Nanobody variants against a Bacillota L7ae family ribosomal protein

The starting design is a 125-residue nanobody that sets its CDR2 and CDR3 loops against a strand and a neighbouring helix of a ribosomal protein L7ae family protein from Bacillota. All structures and binding effects described here are computed, not measured.

Target sequence: MPLSEIKETKNRTVGTKQTLKALQKGKAIKVFIALDAEKRVTDPVVALCKEKNVPVETVDTMAELGKSCGIAVGCACAAIIDPGKEV

Starting design: DVQLVESGGGLVQPGGSLRLSCAASGFTFSLKTMGWFRQAPGKEREFIGAILIAIDLTYYAVSEKGRFTISRDNSKNTLYLQMNSLRPEDTAVYYCAAKKTSVLPEHGPSYFDYWGQGTLVTVSS

Predicted complex (target, then binder):
Amino acid sequence: MPLSEIKETKNRTVGTKQTLKALQKGKAIKVFIALDAEKRVTDPVVALCKEKNVPVETVDTMAELGKSCGIAVGCACAAIIDPGKEV
Amino acid sequence: DVQLVESGGGLVQPGGSLRLSCAASGFTFSLKTMGWFRQAPGKEREFIGAILIAIDLTYYAVSEKGRFTISRDNSKNTLYLQMNSLRPEDTAVYYCAAKKTSVLPEHGPSYFDYWGQGTLVTVSS
Repeated sequence: MPLSEIKETKNRTVGTKQTLKALQKGKAIKVFIALDAEKRVTDPVVALCKEKNVPVETVDTMAELGKSCGIAVGCACAAIIDPGKEV
Repeated sequence: DVQLVESGGGLVQPGGSLRLSCAASGFTFSLKTMGWFRQAPGKEREFIGAILIAIDLTYYAVSEKGRFTISRDNSKNTLYLQMNSLRPEDTAVYYCAAKKTSVLPEHGPSYFDYWGQGTLVTVSS
């Protein structure tokens, strides 16, 4: 399943704000973008992923992404994060 | 089912240009990650570049940046590879490929699920 990676981990961000913060801190290791989200919401996330060479996967709908993250609402962006550093 | 058909290969002189086409069918073109590879005789399949079409995210092999450009026409379900400043070492069979997933920059051949039959490009005097 294309979304199993994010569904099966608690080390994740849900939503654009958390995802951008994780990308900025260098903690995001893979980002998911919903295609029915507004481009103005997702474009900054995509740009940062390209700059930081972080893998991007697209998802058809915000509803599908939200469901995979275990939330009742749609989600424009989500990320898998590095659970820890050297500690 | 899923079909990828390359065209536009042929004989071209060094320094010349060529545009390859890849006609795609059997899946929703605008929602996929697609890419170009090439294979010279006796060599392994080499990644050229890929595009996640829906968000226009492109990724190129470092060695090919600046000479090769990926584009597409969603209305024709067609992916393009524009090749400029061709050299004899660019002689190869060029393959179009697509992923079942829409992920970049994962780009080894094992990450691509569908392949065309290839089109031969020969760069020679």

Numbering is sequential along each chain and follows no antibody scheme. In CDR3, binder S102 and L104 form backbone-to-backbone hydrogen bonds with target strand residues T58 and V56, while binder V103 and P105 rest on target E57 and P55. CDR2 supplies nonpolar contacts: binder L52 meets target T58, A54 meets target L35, I55 spans target V46 and T58, and L57 lies against target K50 and V56. Each mutant is made from and compared with the incumbent, the best design so far.

The first mutant changes A to V at position 54 and L to Y at position 57. Its predicted binding underperforms the incumbent's. Both side chains grow, which may crowd target L35, K50 and V56, but there is no reliable pose to confirm this.

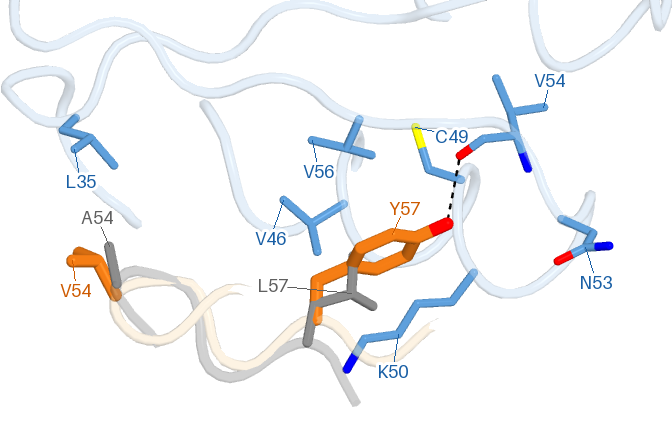
Binder A54V and L57Y near target L35, K50 and V56, with old side chains gray, new ones orange and target residues blue. Dashes in these pictures mark polar contacts in a single prediction; the text counts only contacts that most of the models share.

With S to D at position 102 and L to N at position 104, modelled binding is severely impaired. Binder S102 has hydrogen bonds to target T58 beyond the backbone pairing, and L104 pairs with target V56. The mutant cannot be placed confidently, though an acid near target E57 and D60 is a plausible liability.

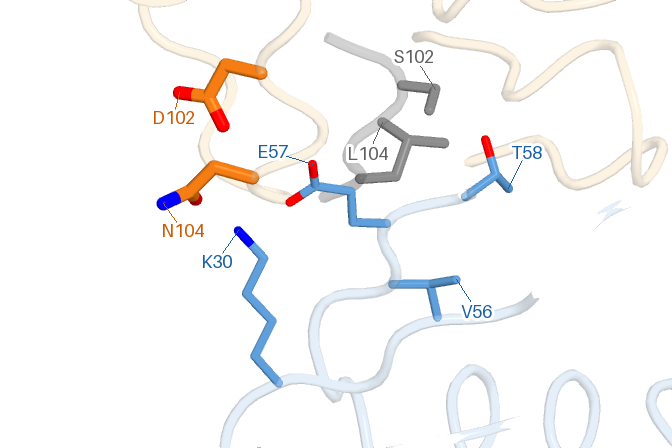
Binder S102D and L104N, laid onto the incumbent's pose, beside target V56, E57 and T58.

For L to Y at position 57, V to Y at position 103 and L to F at position 104, predicted affinity decreases. Aromatic rings replace aliphatic side chains near target K50, V56 and E57. They may be too bulky, but their placement is uncertain.

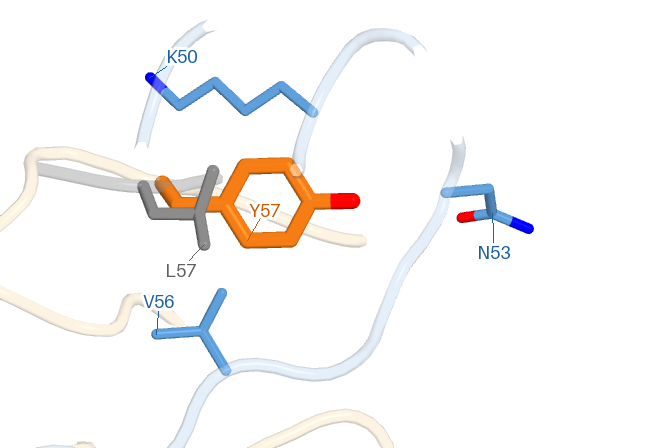
Binder L57Y with target K50, N53 and V56.

The mutation S to Y at position 102 is predicted to be strongly affinity-lowering. No dependable pose emerges. Since this is the only change, the likely reading is that a large, rigid ring fits poorly where serine bonds to target T58.

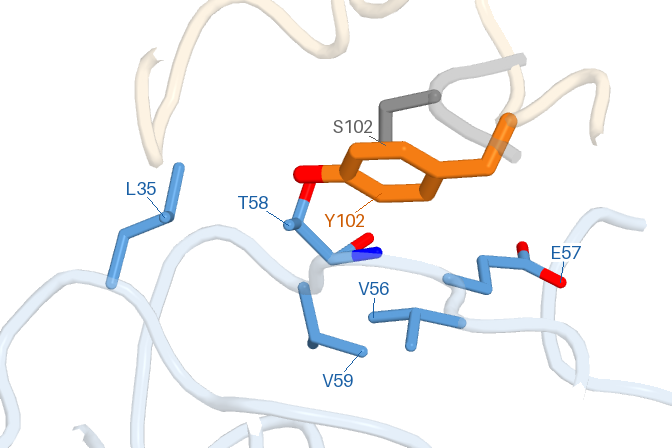
Binder S102Y, laid onto the incumbent's pose, near target L35, T58 and V59.

The computed effect of Y to F at position 59, S to N at position 102 and L to I at position 104 is to improve binding. Binder Y59 only grazes target N53, whereas F59 lies against target K50. N102 and I104 keep the backbone pairing, although serine's additional bonds to target T58 disappear. The new ring contact may help, as may isoleucine's preference for strands, but neither is isolated. This mutant becomes the incumbent.

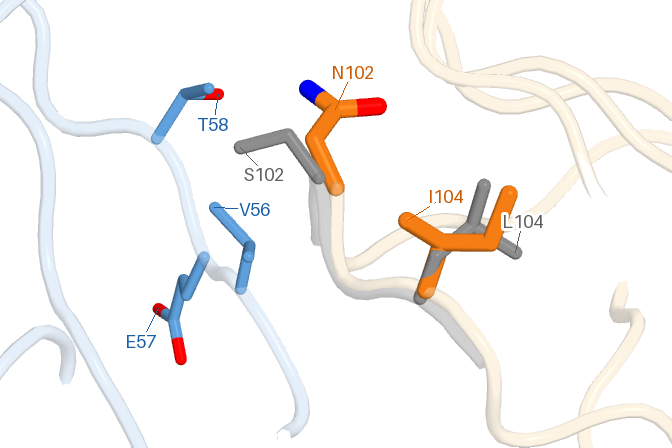
Binder S102N and L104I along target V56, E57 and T58.

If F to E at position 59, N to T at position 102 and I to V at position 104 are made, the nanobody is expected to bind far worse. The ring on target K50 is gone and both strand-pairing residues change. Glutamate could in principle attract that lysine, but no trustworthy pose shows it.

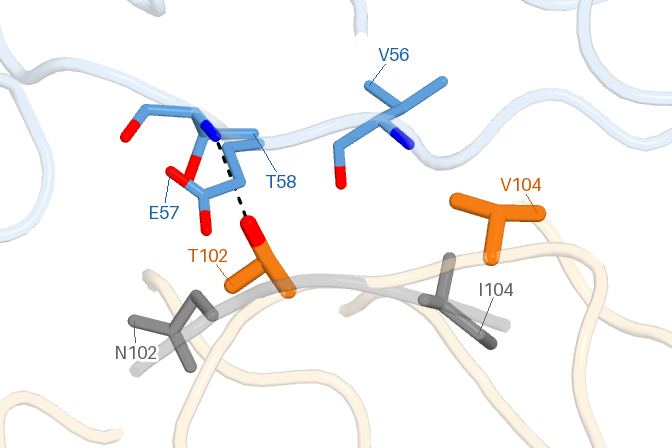
Binder N102T and I104V along target V56, E57 and T58.

A mutant with L to I at position 31, L to I at position 52 and I to A at position 104 falls far short of the incumbent in predicted binding. Beforehand, binder L31 in CDR1 brushes target L35, and L52 sits on target T58. The new arrangement is unresolved; less nonpolar bulk opposite target V56 is one possible cause.

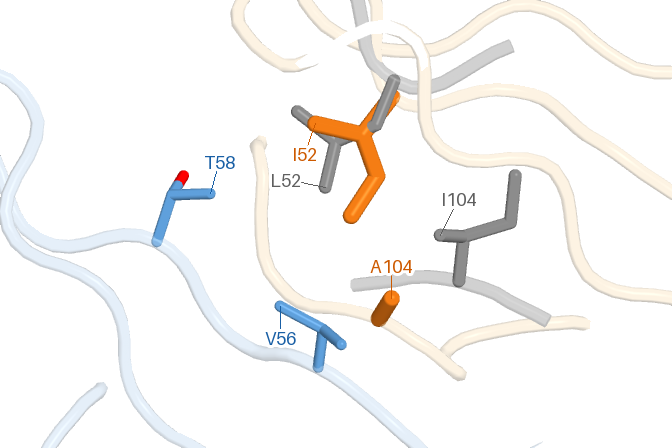
Binder L52I and I104A with target V56 and T58.

With L to E at position 52 alone, computed binding is greatly impaired. Leucine covers target T58, and burying a carboxylate there would probably be costly, although the glutamate cannot be located with confidence.

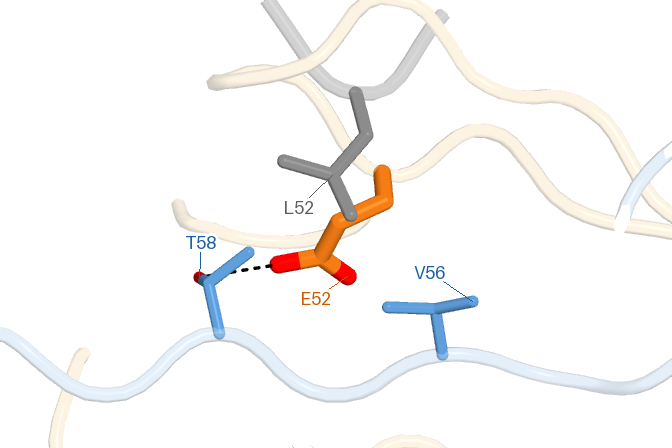
Binder L52E with target V56 and T58.

After I to N at position 55 and P to Y at position 105, predicted affinity drops sharply. A polar amide replaces the hydrophobic contact with target V46 and T58, and a large ring replaces the proline on target P55. The pose is uncertain, and either mutation could be responsible.

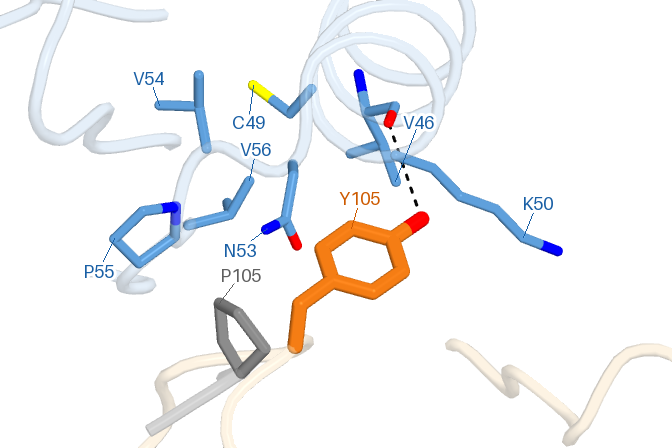
Binder P105Y near target K50, N53, V54 and P55.

The pairing of T to Y at position 101 with I to A at position 104 is modelled as strongly affinity-lowering. In the incumbent, binder T101 rests on target E57 and I104 pairs with target V56. The mutant has no reliable pose. Alanine favors strands less than isoleucine does, which may matter, but again it is not tested alone.

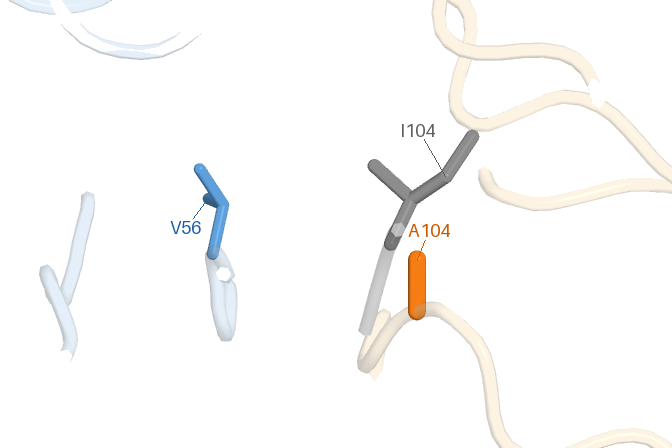
Binder I104A opposite target V56.

The expected effect of T to Q at position 58, N to K at position 102 and P to Y at position 105 is to reduce binding greatly. Binder T58 normally bonds through its backbone to target K50, while N102 and P105 meet target T58 and P55. With no credible new pose, the contacts cannot assign the loss.

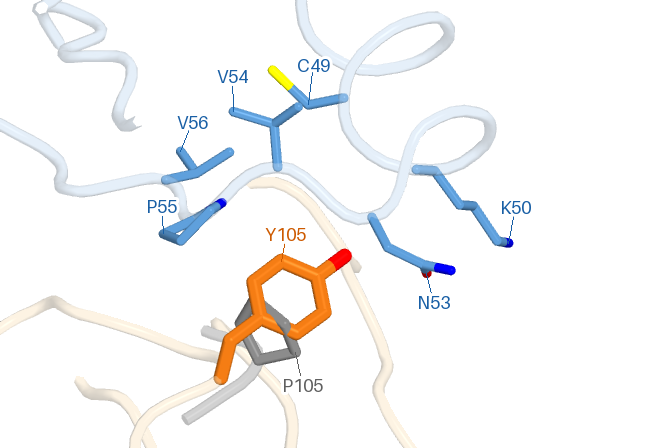
Binder P105Y near target N53, V54, P55 and V56.

Given T to P at position 58, T to S at position 101 and N to S at position 102, the nanobody is predicted to bind much worse. Proline may distort the backbone that bonds to target K50, and binder S101 lacks threonine's methyl beside target E57. Both ideas are tentative because the complex is not confidently modelled.

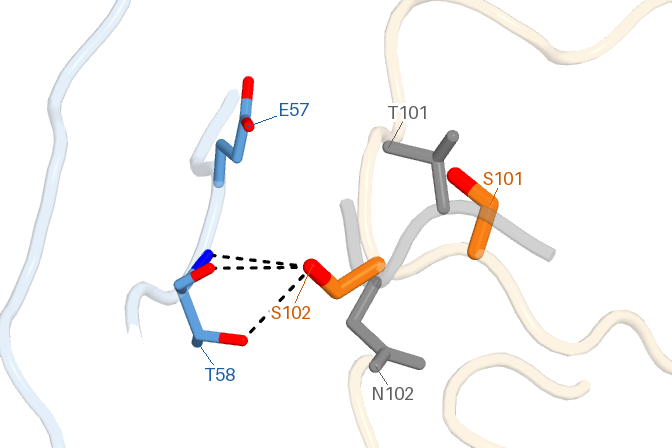
Binder T101S and N102S beside target E57 and T58.

With F to H at position 59, T to K at position 101 and N to Q at position 102, predicted binding roughly parallels the incumbent's. Binder H59 leaves target K50 and only skims N53, and binder K101 brings a like charge near target K30. Binder Q102 keeps the backbone pairing and adds a hydrogen bond to target T58, perhaps offsetting those costs. The incumbent stays.

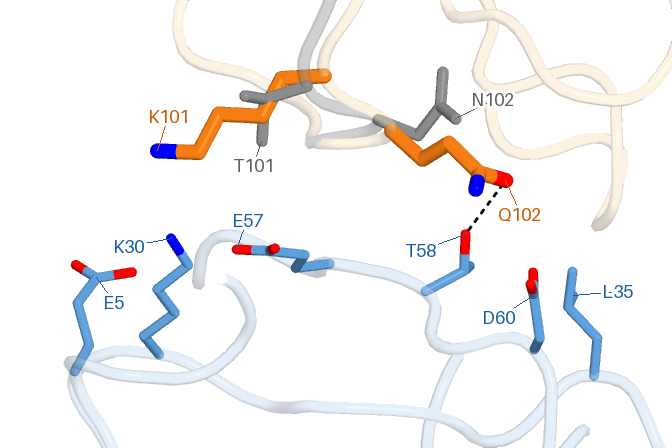
Binder T101K and N102Q near target K30, E57, T58 and D60.

Modelled binding for P to G at position 105 is improved. Glycine nearly gives up proline's contact with target P55, but binder F59 now reaches target C49 and I104 settles against target V56. Removing the rigid ring may let these residues seat more closely. This mutant becomes the incumbent.

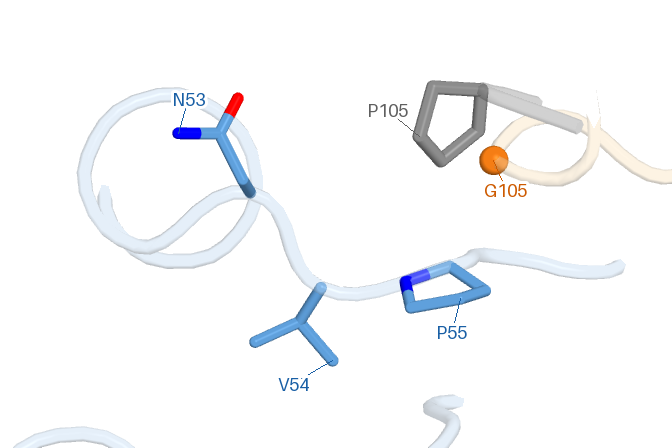
Binder P105G beside target N53, V54 and P55.

On changing G to Y at position 105, predicted affinity decreases steeply. The tyrosine spreads over target K50 and N53 through V56, and binder V103 and E106 gain contacts with target K30 and P55. However, binder F59 loses target C49 and K50, and binder T58 loses its bond to that lysine. The ring appears to displace more valuable CDR2 contacts.

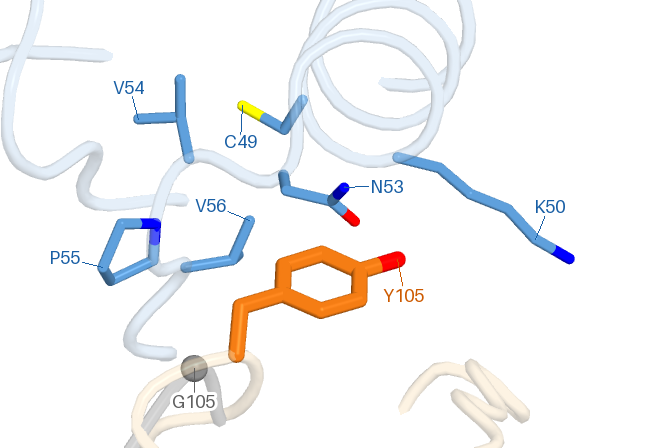
Binder G105Y with target C49, K50 and N53 through V56.

The mutation L to K at position 57 is computed to be strongly affinity-lowering. Leucine bridges target V46 and K50 on the helix and V56 on the strand. Lysine yields no firm pose, plausibly because it puts a positive charge in a nonpolar site beside another lysine.

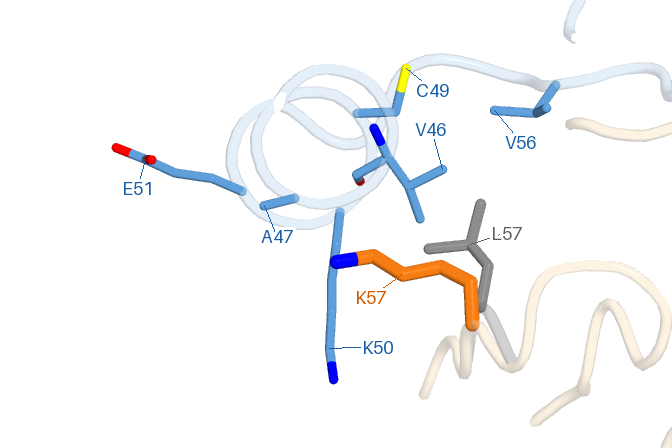
Binder L57K, laid onto the incumbent's pose, near target V46, K50 and V56.

The predicted effect of A to G at position 54 and L to M at position 57 is to reduce binding. Binder G54 hardly reaches target L35, while M57 keeps leucine's partners and adds target C49. Elsewhere, binder I55, T58 and F59 lose their respective contacts with target V46, K50 and C49, suggesting that CDR2 sits less snugly on the helix.

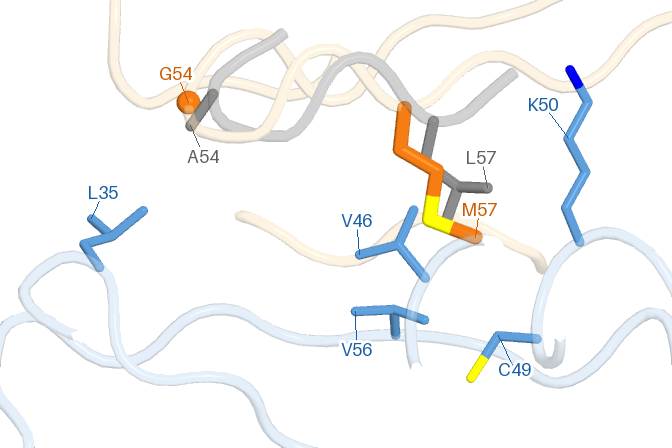
Binder A54G and L57M with target L35, V46, C49 and K50.

If N to S at position 102 and I to S at position 104 are made, the nanobody is expected to bind far worse. Both serines keep the backbone pairing and add hydrogen bonds, and binder L52 gains target V56. Yet isoleucine's packing against V56 is lost, and binder F59 leaves target C49, K50 and N53. The polar bonds apparently cannot replace that buried surface.

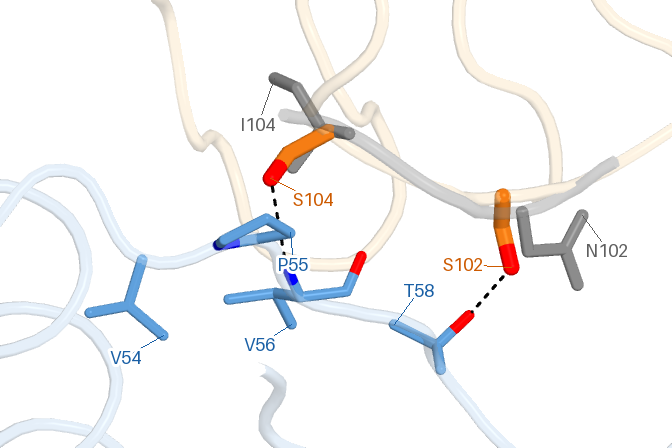
Binder N102S and I104S along target V54, P55, V56 and T58.

With F to Y at position 59 and N to R at position 102, predicted binding outperforms the incumbent's. Binder Y59 keeps the ring against target K50, N53 and V54 and adds hydrogen bonds to the backbone of target C49 and V54. Binder R102 retains the strand pairing and forms a salt bridge with target D60, while binder L52 and V103 gain target V56 and K30. Either mutation may account for the gain, and both are kept.

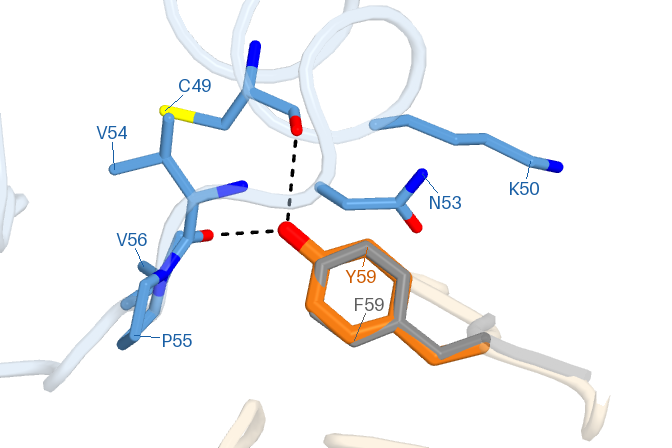
Binder F59Y with target C49, K50, N53 and V54.

This last mutant is the best overall, with a confidently modelled interface and far better predicted binding than the start. Its net changes are S to R at position 102, L to I at position 104 and P to G at position 105. Binder Y59 is the starting residue, now much more closely engaged.

Final design: DVQLVESGGGLVQPGGSLRLSCAASGFTFSLKTMGWFRQAPGKEREFIGAILIAIDLTYYAVSEKGRFTISRDNSKNTLYLQMNSLRPEDTAVYYCAAKKTRVIGEHGPSYFDYWGQGTLVTVSS

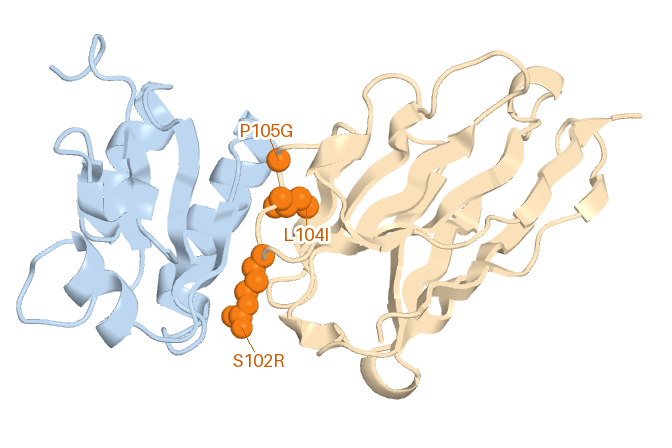
The whole final complex, target pale blue and binder pale orange, with side chains that differ from the start as orange spheres.

Against this target, the predictions favor a CDR3 whose positions 102 and 104 pair backbones with target T58 and V56. The best combination has arginine at 102 reaching target D60, valine at 103 against target K30 and E57, isoleucine at 104 covering target V56, and glycine at 105. In CDR2 they favor aliphatic L52, A54, I55 and L57 across the helix and strand, binder T58 bonded to target K50, and a ring at 59, with tyrosine able to bond to the target backbone as well. They disfavor glutamate at binder position 52, lysine at 57, tyrosine at 102 or 105 and, less certainly, small side chains at 104. Added contacts are not expected to help when they come at the cost of CDR2's hold on the target helix.